Nanobody variants against a winged helix-turn-helix domain

How does a binder hold on to the edge of a beta sheet? Exposed backbone needs hydrogen-bond partners in precise positions, while the surrounding side chains, some greasy and some charged, need neighbours of suitable shape and polarity. That is the problem posed by our target, a winged helix-turn-helix domain-containing protein, at a site where strands meet a helix and loops.

The target sequence: MANKTTQSNQILEYMRQGNSITPLEALNLFGCMRLGARIYDLSQAGHVIHREMVHDQRTGKKYASYRLLEASHA

The starting binder, a 123-residue nanobody: EVQLLESGGGEVQPGGSLRLSCAASGFTFSDKVMSWYRQAPGKQREWVSTISSDGYIGYAESVKGRFTISRDNAKNTLYLQMSSLRAEDTAVYYCATILSDLKIFFESSYDYWGQGTLVTVKP

The predicted pose of the binder on its target:
């Protein structure tokens, strides 16, 4: 519980800095093995999130990439 | 009968500007997230920008700093102000909406799409 809340907050702050985040980045930066679950938790807390699929041409793999929508008043 | 009608497309020189409009009807516009997508010939449709009902905004990295999304809830109209246009911006531009209360958005989430308006940036 506390670990998941800490990971969710870390991911949120990273996105607030203008970054997108992928599962590999979440693992490497925050030890988060289930980014989709943390993104769902953030969405339930009211955060607005865009998902797109990023294609890595070198490996042929596709990864989800998540980005926070920001308030226009900032 | 949800309807989304894009307009404002046309031909423009590199570095030029265009403003796209999307007139919406058949739903409570002010309560819904609105997005722009675009599709260049032979390519998959790609996300351009999203604006939520309460003013949260995101842009694809390729358009950030050059395009501005906005909405006028009194006129039920979504806008995309495009500037510093490049050849790679040539595409059919679509507006789209989701009627559900989703907080995570991706292309297959969108229930309704306009017919599109063509933007051509001359070489």
């Amino acid at each position: 519980m506390a670990n998941k809340t800490t990971q969710s907050n870390q991911i949120l702050e990273y996105m607030r800095q203008g970054n997108s985040i992928t599962p590999l980045e979440a693992l490497n930066l925050f030890g988060c093995m289930r980014l989709g679950a943390r993104i769902y938790d953030l969405s339930q807390a009211g955060h607005v999130i865009h998902r797109e699929m990023v294609h890595d041409q070198r490996t042929g793999k596709k990864y989800a990439s998540y980005r926070l929508l920001e308030a226009s008043h900032a | 009968e949800v309807q989304l009608l894009e307009s404002g497309g046309g031909e423009v020189q590199p570095g030029g500007s265009l403003r796209l409009s999307c007139a919406a009807s058949g739903f409570t516009f002010s309560d819904k997230v609105m997005s722009w997508y675009r599709q260049a010939p032979g390519k998959q449709r790609e996300w351009v920008s999203t604006i939520s009902s309460d003013g949260y905004i995101g842009y694809a990295e390729s358009v950030k700093g050059r395009f501005t999304i906005s909405r006028d809830n009194a006129k039920n109209t979504l806008y995309l102000q495009m500037s510093s246009l490049r050849a790679e911006d040539t595409a059919v531009y679509y507006c789209a909406t989701i009627l559900s209360d989703l907080k995570i958005f991706f292309e297959s989430s969108y229930d309704y799409w306009g017919q599109g308006t063509l933007v051509t940036v001359k070489p």

Nothing here is measured; every structure and outcome is a computed prediction. Numbering runs sequentially along each chain, without an antibody scheme. Target residues are always labelled as such, and all others are the binder's.

In the starting model, CDR3 pairs its backbone with target I49 and R51, CDR2 lies against target V48 and L69 through S72, and the framework meets target H50 and R67. Each step is compared with the parent sequence, meaning the best design so far.

Step 1. Would the K103Y variant bind the target better or worse than the parent sequence?

Result: Worse, by prediction. In CDR3, K103 rests against target S43 and makes a backbone hydrogen bond with target I49. The tyrosine variant cannot be placed reliably, so we can only infer that a rigid ring suits this spot less than a flexible, positively charged chain.

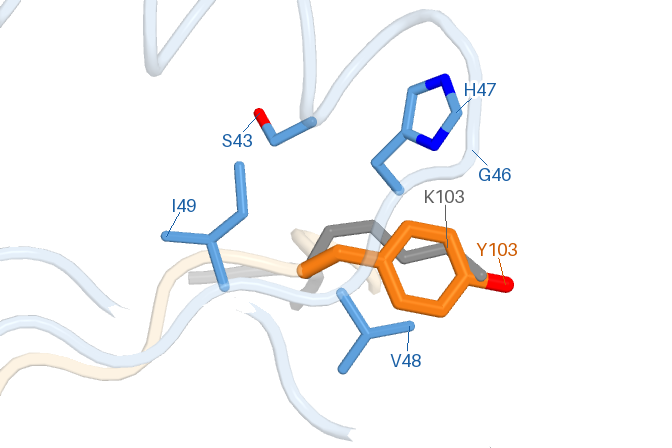
K103Y near target S43, V48 and I49, with the old side chain gray, the new one orange and target residues blue. Dashes in these pictures mark polar contacts in a single prediction; some don't hold up in repeat predictions, and the text doesn't count them.

Step 2. How does F105W change affinity for the target?

Result: It is predicted to lower it greatly. F105 in CDR3 leans on target V48 while its backbone bonds to target I49 and R51. No dependable structure emerges with tryptophan, whose larger ring may not fit without disturbing that pairing.

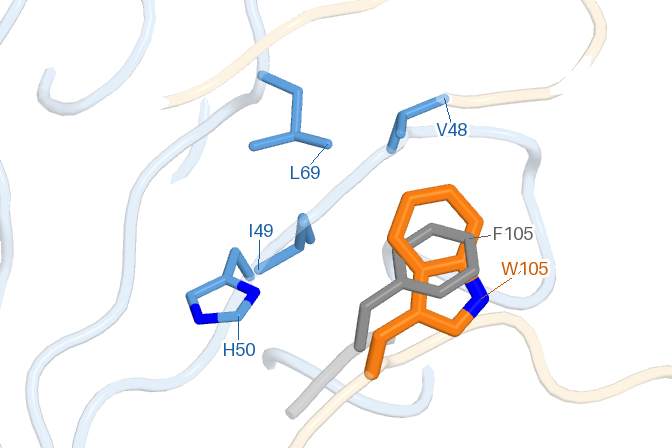
F105W with target V48, I49, H50 and L69.

Step 3. Is the effect of K103A on affinity enhancing, neutral or detrimental?

Result: Detrimental, in the model. Alanine removes the charge and most of the chain that lay against target S43, and the variant's placement is uncertain. Since small and large replacements both do worse, lysine probably supplies something useful of its own.

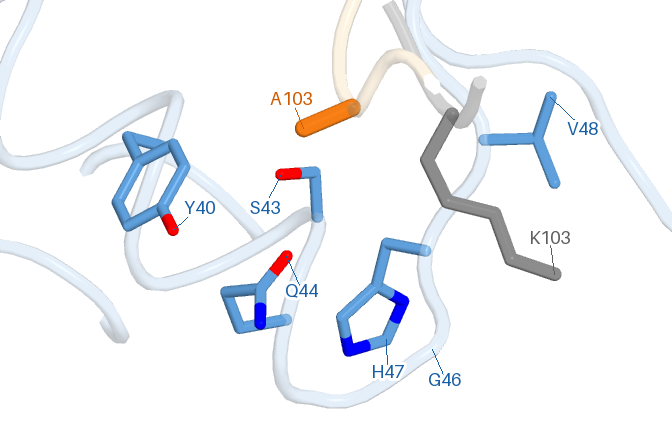
K103A with target Y40, S43, Q44 and H47.

Step 4. Does the G58A variant lose affinity for the target?

Result: No, predicted affinity is about the same. G58 in CDR2 only grazes target L69, whereas alanine settles against target R67 and L69. The backbones of Y59 and F105 gain hydrogen bonds to target R67 and H50 respectively, but G55 loses its bond to target S72. The changes may cancel, and the parent sequence keeps glycine.

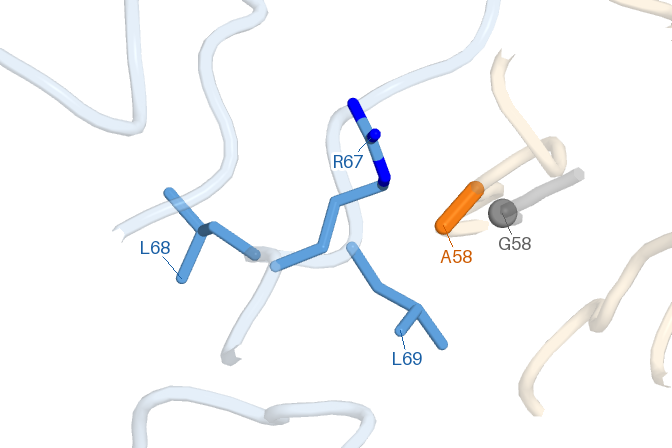
G58A beside target R67, L68 and L69.

Step 5. Is S52T affinity-enhancing, affinity-reducing or affinity-neutral?

Result: Affinity-enhancing, as computed. S52 in CDR2 has no consistent contact with the target, while threonine just reaches target V48 and L69. Its extra methyl group plausibly covers a little more of this nonpolar patch. S52T is carried forward.

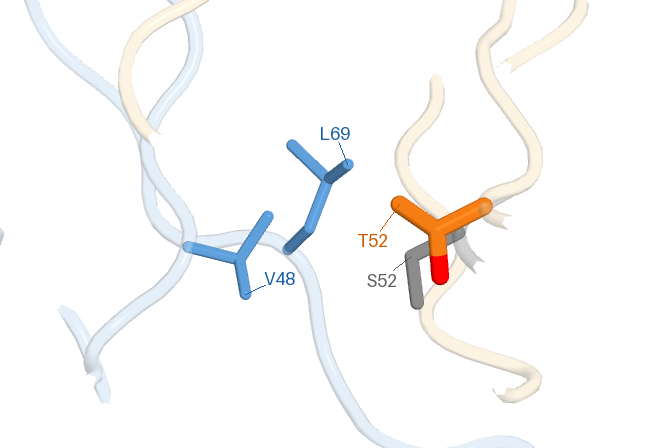
S52T with target V48 and L69.

Step 6. Would G58F bind better or worse than the parent sequence?

Result: Far worse, by prediction. Glycine lies close to target L69, and with phenylalanine the complex has no well-defined arrangement. A gap that accepts alanine's methyl group is probably too narrow for a ring.

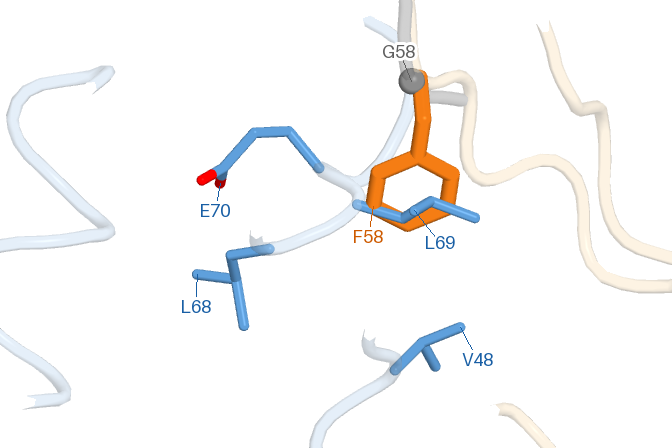
G58F laid onto the earlier design's pose, with target V48, L68, L69 and E70.

Step 7. What does Y56L do to affinity?

Result: It is expected to raise it. Leucine at this CDR2 position touches the same target residues as tyrosine: V48, L69, E70 and A71. Elsewhere, K64 gains a hydrogen bond to the backbone of target G18, and G55 loses its bond to target S72. A smaller aliphatic chain may fit this largely aliphatic surface more comfortably, though the contacts alone do not establish that. Y56L joins S52T in the parent sequence.

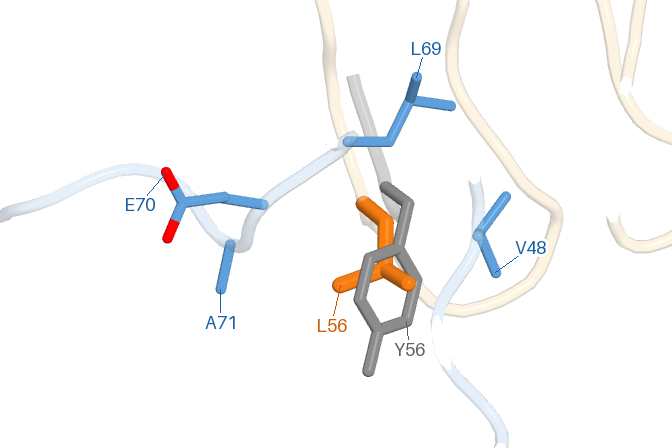
Y56L with target V48, L69, E70 and A71.

Step 8. How would you classify K103P: enhancing, neutral or detrimental?

Result: Strongly detrimental to predicted affinity. The backbone hydrogen bond with target I49 disappears, and proline only brushes target S43, Q44, H47 and I49. Proline has no amide hydrogen and restricts backbone shape, which likely spoils the strand pairing.

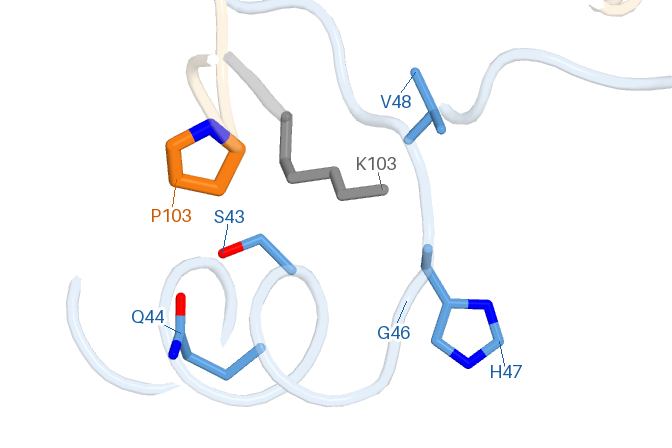
K103P near target S43, Q44 and H47.

Step 9. Does the I104T variant lose affinity?

Result: Yes, the computed loss is large. I104 in CDR3 sits against target I39 and S43 on the helix. Threonine makes only glancing contact with these and with target I49 and R51. Its hydroxyl group is probably a poor substitute for hydrocarbon between helix and strand.

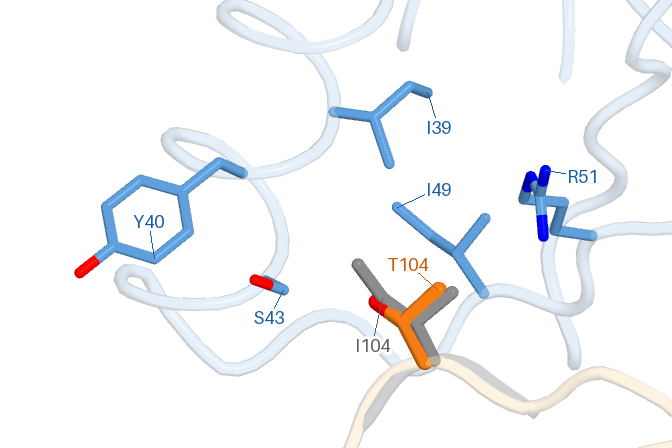
I104T among target I39, S43, I49 and R51.

Step 10. Is K103V/F105M affinity-enhancing, affinity-reducing or affinity-neutral?

Result: Sharply affinity-reducing, in the model. Valine keeps the contact with target S43 and the backbone bond to target I49. Methionine retains the strand pairing and still meets target V48, but lacks the contact with target L69 and the hydrogen bond to target H50 that F105 makes in this parent sequence. Either mutation, or both, could be responsible.

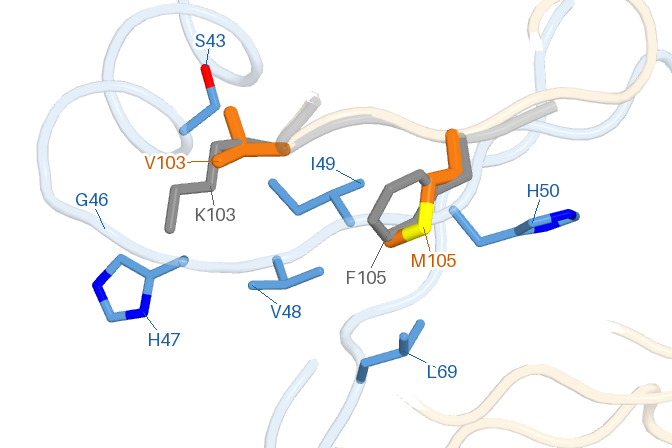
K103V/F105M with target S43, V48, I49, H50 and L69.

Step 11. Would K103I bind better or worse than the parent sequence?

Result: Far worse, according to the prediction. Like lysine, isoleucine meets target S43 and bonds to target I49, although F105 loses its contact with target L69. These contacts hardly explain so large a drop. Lysine's charge or its unbranched reach may be what is missing.

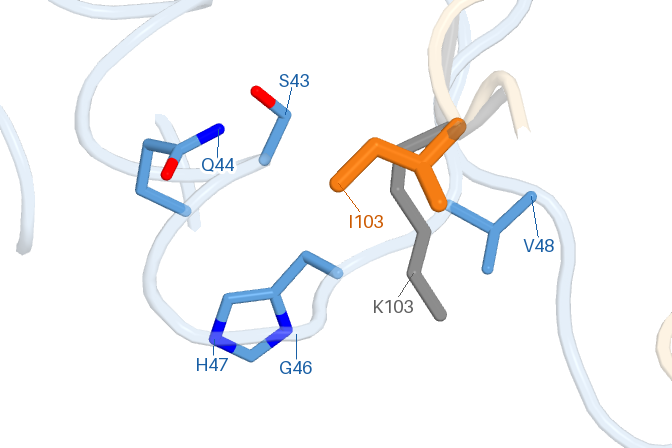
K103I near target S43, Q44, H47 and V48.

Step 12. How does G58Y/K103N change affinity?

Result: It is predicted to lower it greatly. In the parent sequence, G58 skims target L69 and K103 engages target S43 and I49, but the variant gives no trustworthy structure for comparison. A ring at 58 and the removal of lysine at 103 have each been unfavorable alone, so both may contribute.

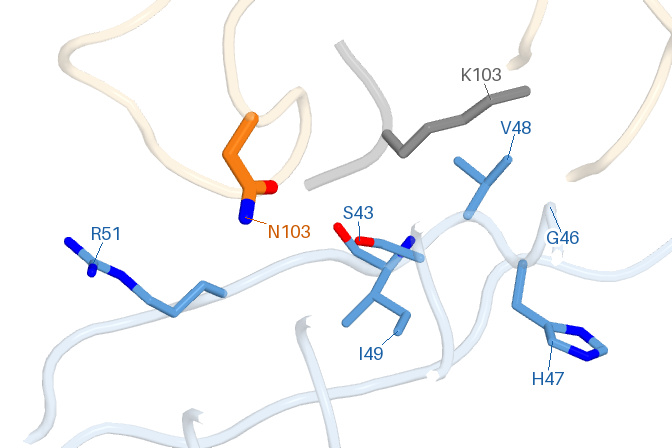
K103N laid onto the earlier design's pose, with target S43, V48, I49 and R51.

Step 13. Is I104V enhancing, neutral or detrimental?

Result: Roughly neutral for computed affinity. Valine stays against target I39 but gives up target S43. It is almost the same shape as threonine, so the contrast with I104T suggests that nonpolar character matters more here than one carbon of length. The parent sequence is unchanged.

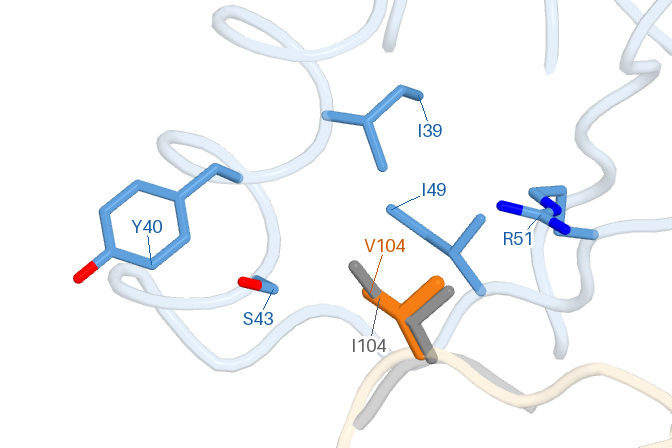
I104V among target I39, S43, I49 and R51.

Step 14. Does L56H/G58L lose affinity for the target?

Result: Yes, heavily, by prediction. L56 covers target V48 and L69 through A71, with G58 close to target L69, and the variant's contacts are too uncertain to read. Histidine brings polarity to a greasy patch, and leucine may crowd position 58, but we cannot separate their effects.

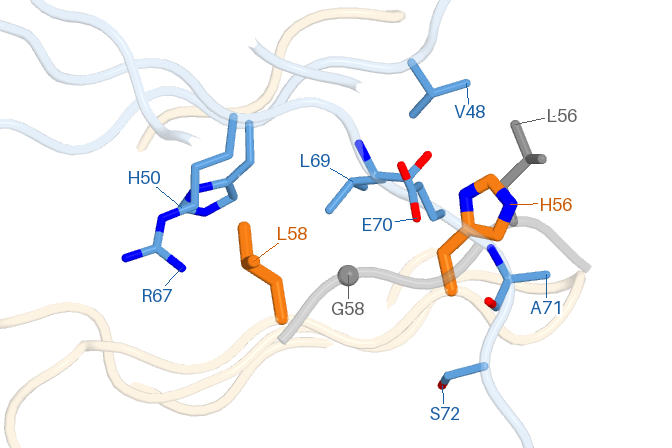
L56H/G58L with target V48, R67, L69, E70 and A71.

Step 15. Where does I57R belong: affinity-enhancing, affinity-reducing or affinity-neutral?

Result: About affinity-neutral, as modelled. With either residue, this CDR2 position forms a backbone hydrogen bond with target E70. A contact made through the main chain would explain why such different side chains fare alike. The mutation is not kept.

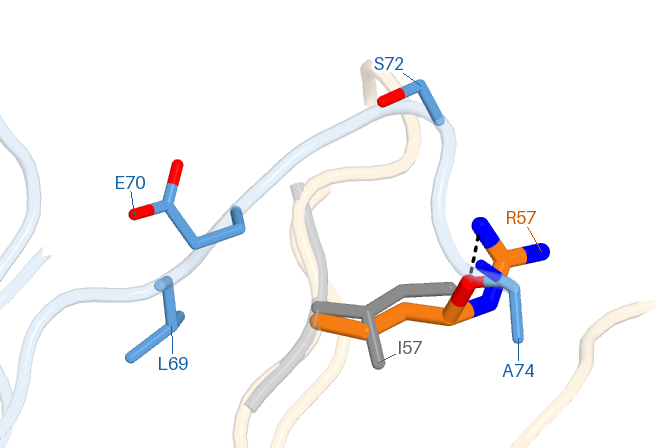
I57R near target L69, E70, S72 and A74.

Step 16. Would I104F/F105L bind better or worse than the parent sequence?

Result: Better, by prediction. F104 keeps the contact with target I39 and exchanges target S43 for target R51 and Y66, both suitable neighbours for an aromatic ring. L105 preserves the strand pairing and lies against target V48 and H50, giving up the contact with target L69 and the backbone's hydrogen bond to target H50. Framework Y37 gains a hydrogen bond to that histidine. Fuller packing between helix and strands may explain the gain, but the credit belongs to the pair, and both mutations are carried forward.

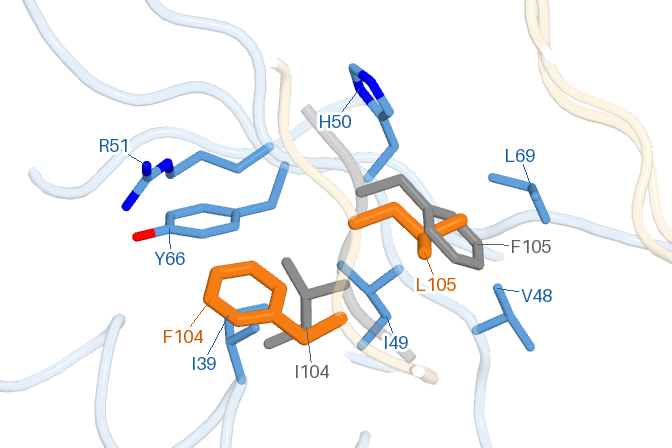
I104F/F105L with target I39, V48, H50, R51 and Y66.

Step 17. What does G58A/K103T do to affinity?

Result: It is expected to lower it steeply. Alanine again meets target R67 and L69. Threonine keeps the backbone bond to target I49, touches target V48 and hydrogen-bonds to the backbone of target S43. Meanwhile, Y37 loses its bond to target H50, and W47 its packing against target R67. G58A was neutral in an earlier background, which casts suspicion on K103T without isolating it. Neither mutation is kept.

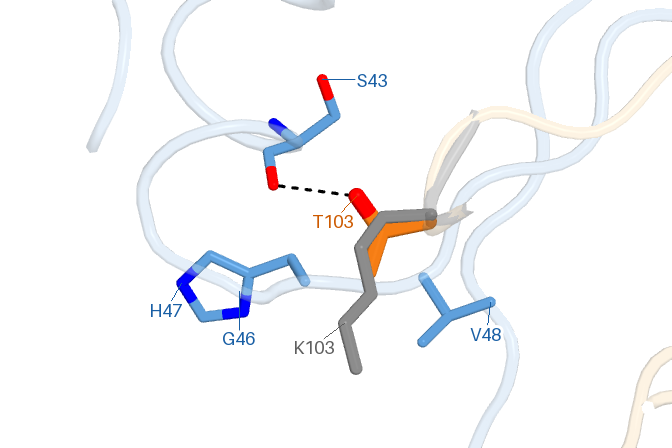
K103T with target S43, G46, H47 and V48.

The best design overall is S52T/Y56L/I104F/F105L, from step 16. It is predicted to bind far better than the start, and its interface is modelled with confidence.

Its sequence: EVQLLESGGGEVQPGGSLRLSCAASGFTFSDKVMSWYRQAPGKQREWVSTITSDGLIGYAESVKGRFTISRDNAKNTLYLQMSSLRAEDTAVYYCATILSDLKFLFESSYDYWGQGTLVTVKP

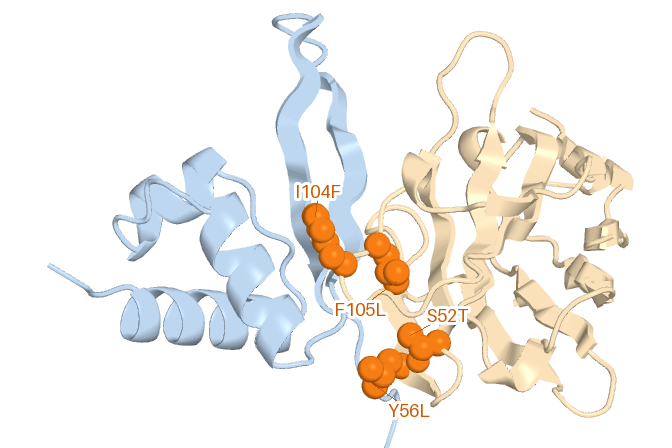
The whole final complex, with the target pale blue, the binder pale orange and side chains that differ from the start as orange spheres.

What, then, does this target want from a binder? The predictions favor backbone pairing flanked by well-fitted nonpolar side chains. In CDR3, positions 103 and 105 pair with the target strand at I49 and R51. Lysine is preferred at 103 over every replacement tried. Position 104 favors a hydrophobic residue, and the best combination puts phenylalanine there with leucine at 105.

In CDR2, the predictions favor threonine at 52 and leucine at 56 by target V48 and L69, with glycine or alanine at 58. Position 57 bonds through its backbone and accepts isoleucine or arginine. Other modelled contacts, untested by mutation, include T50 with target L69, F106 with target R51, Y37 and W47 with target H50, and a salt bridge from E61 to target R67.

The predictions argue against replacing K103, placing polar threonine at 104, enlarging 105 to tryptophan or putting a bulky residue at 58. They also show that added contacts need not mean a better design, so judge each mutation by what happens across the whole interface.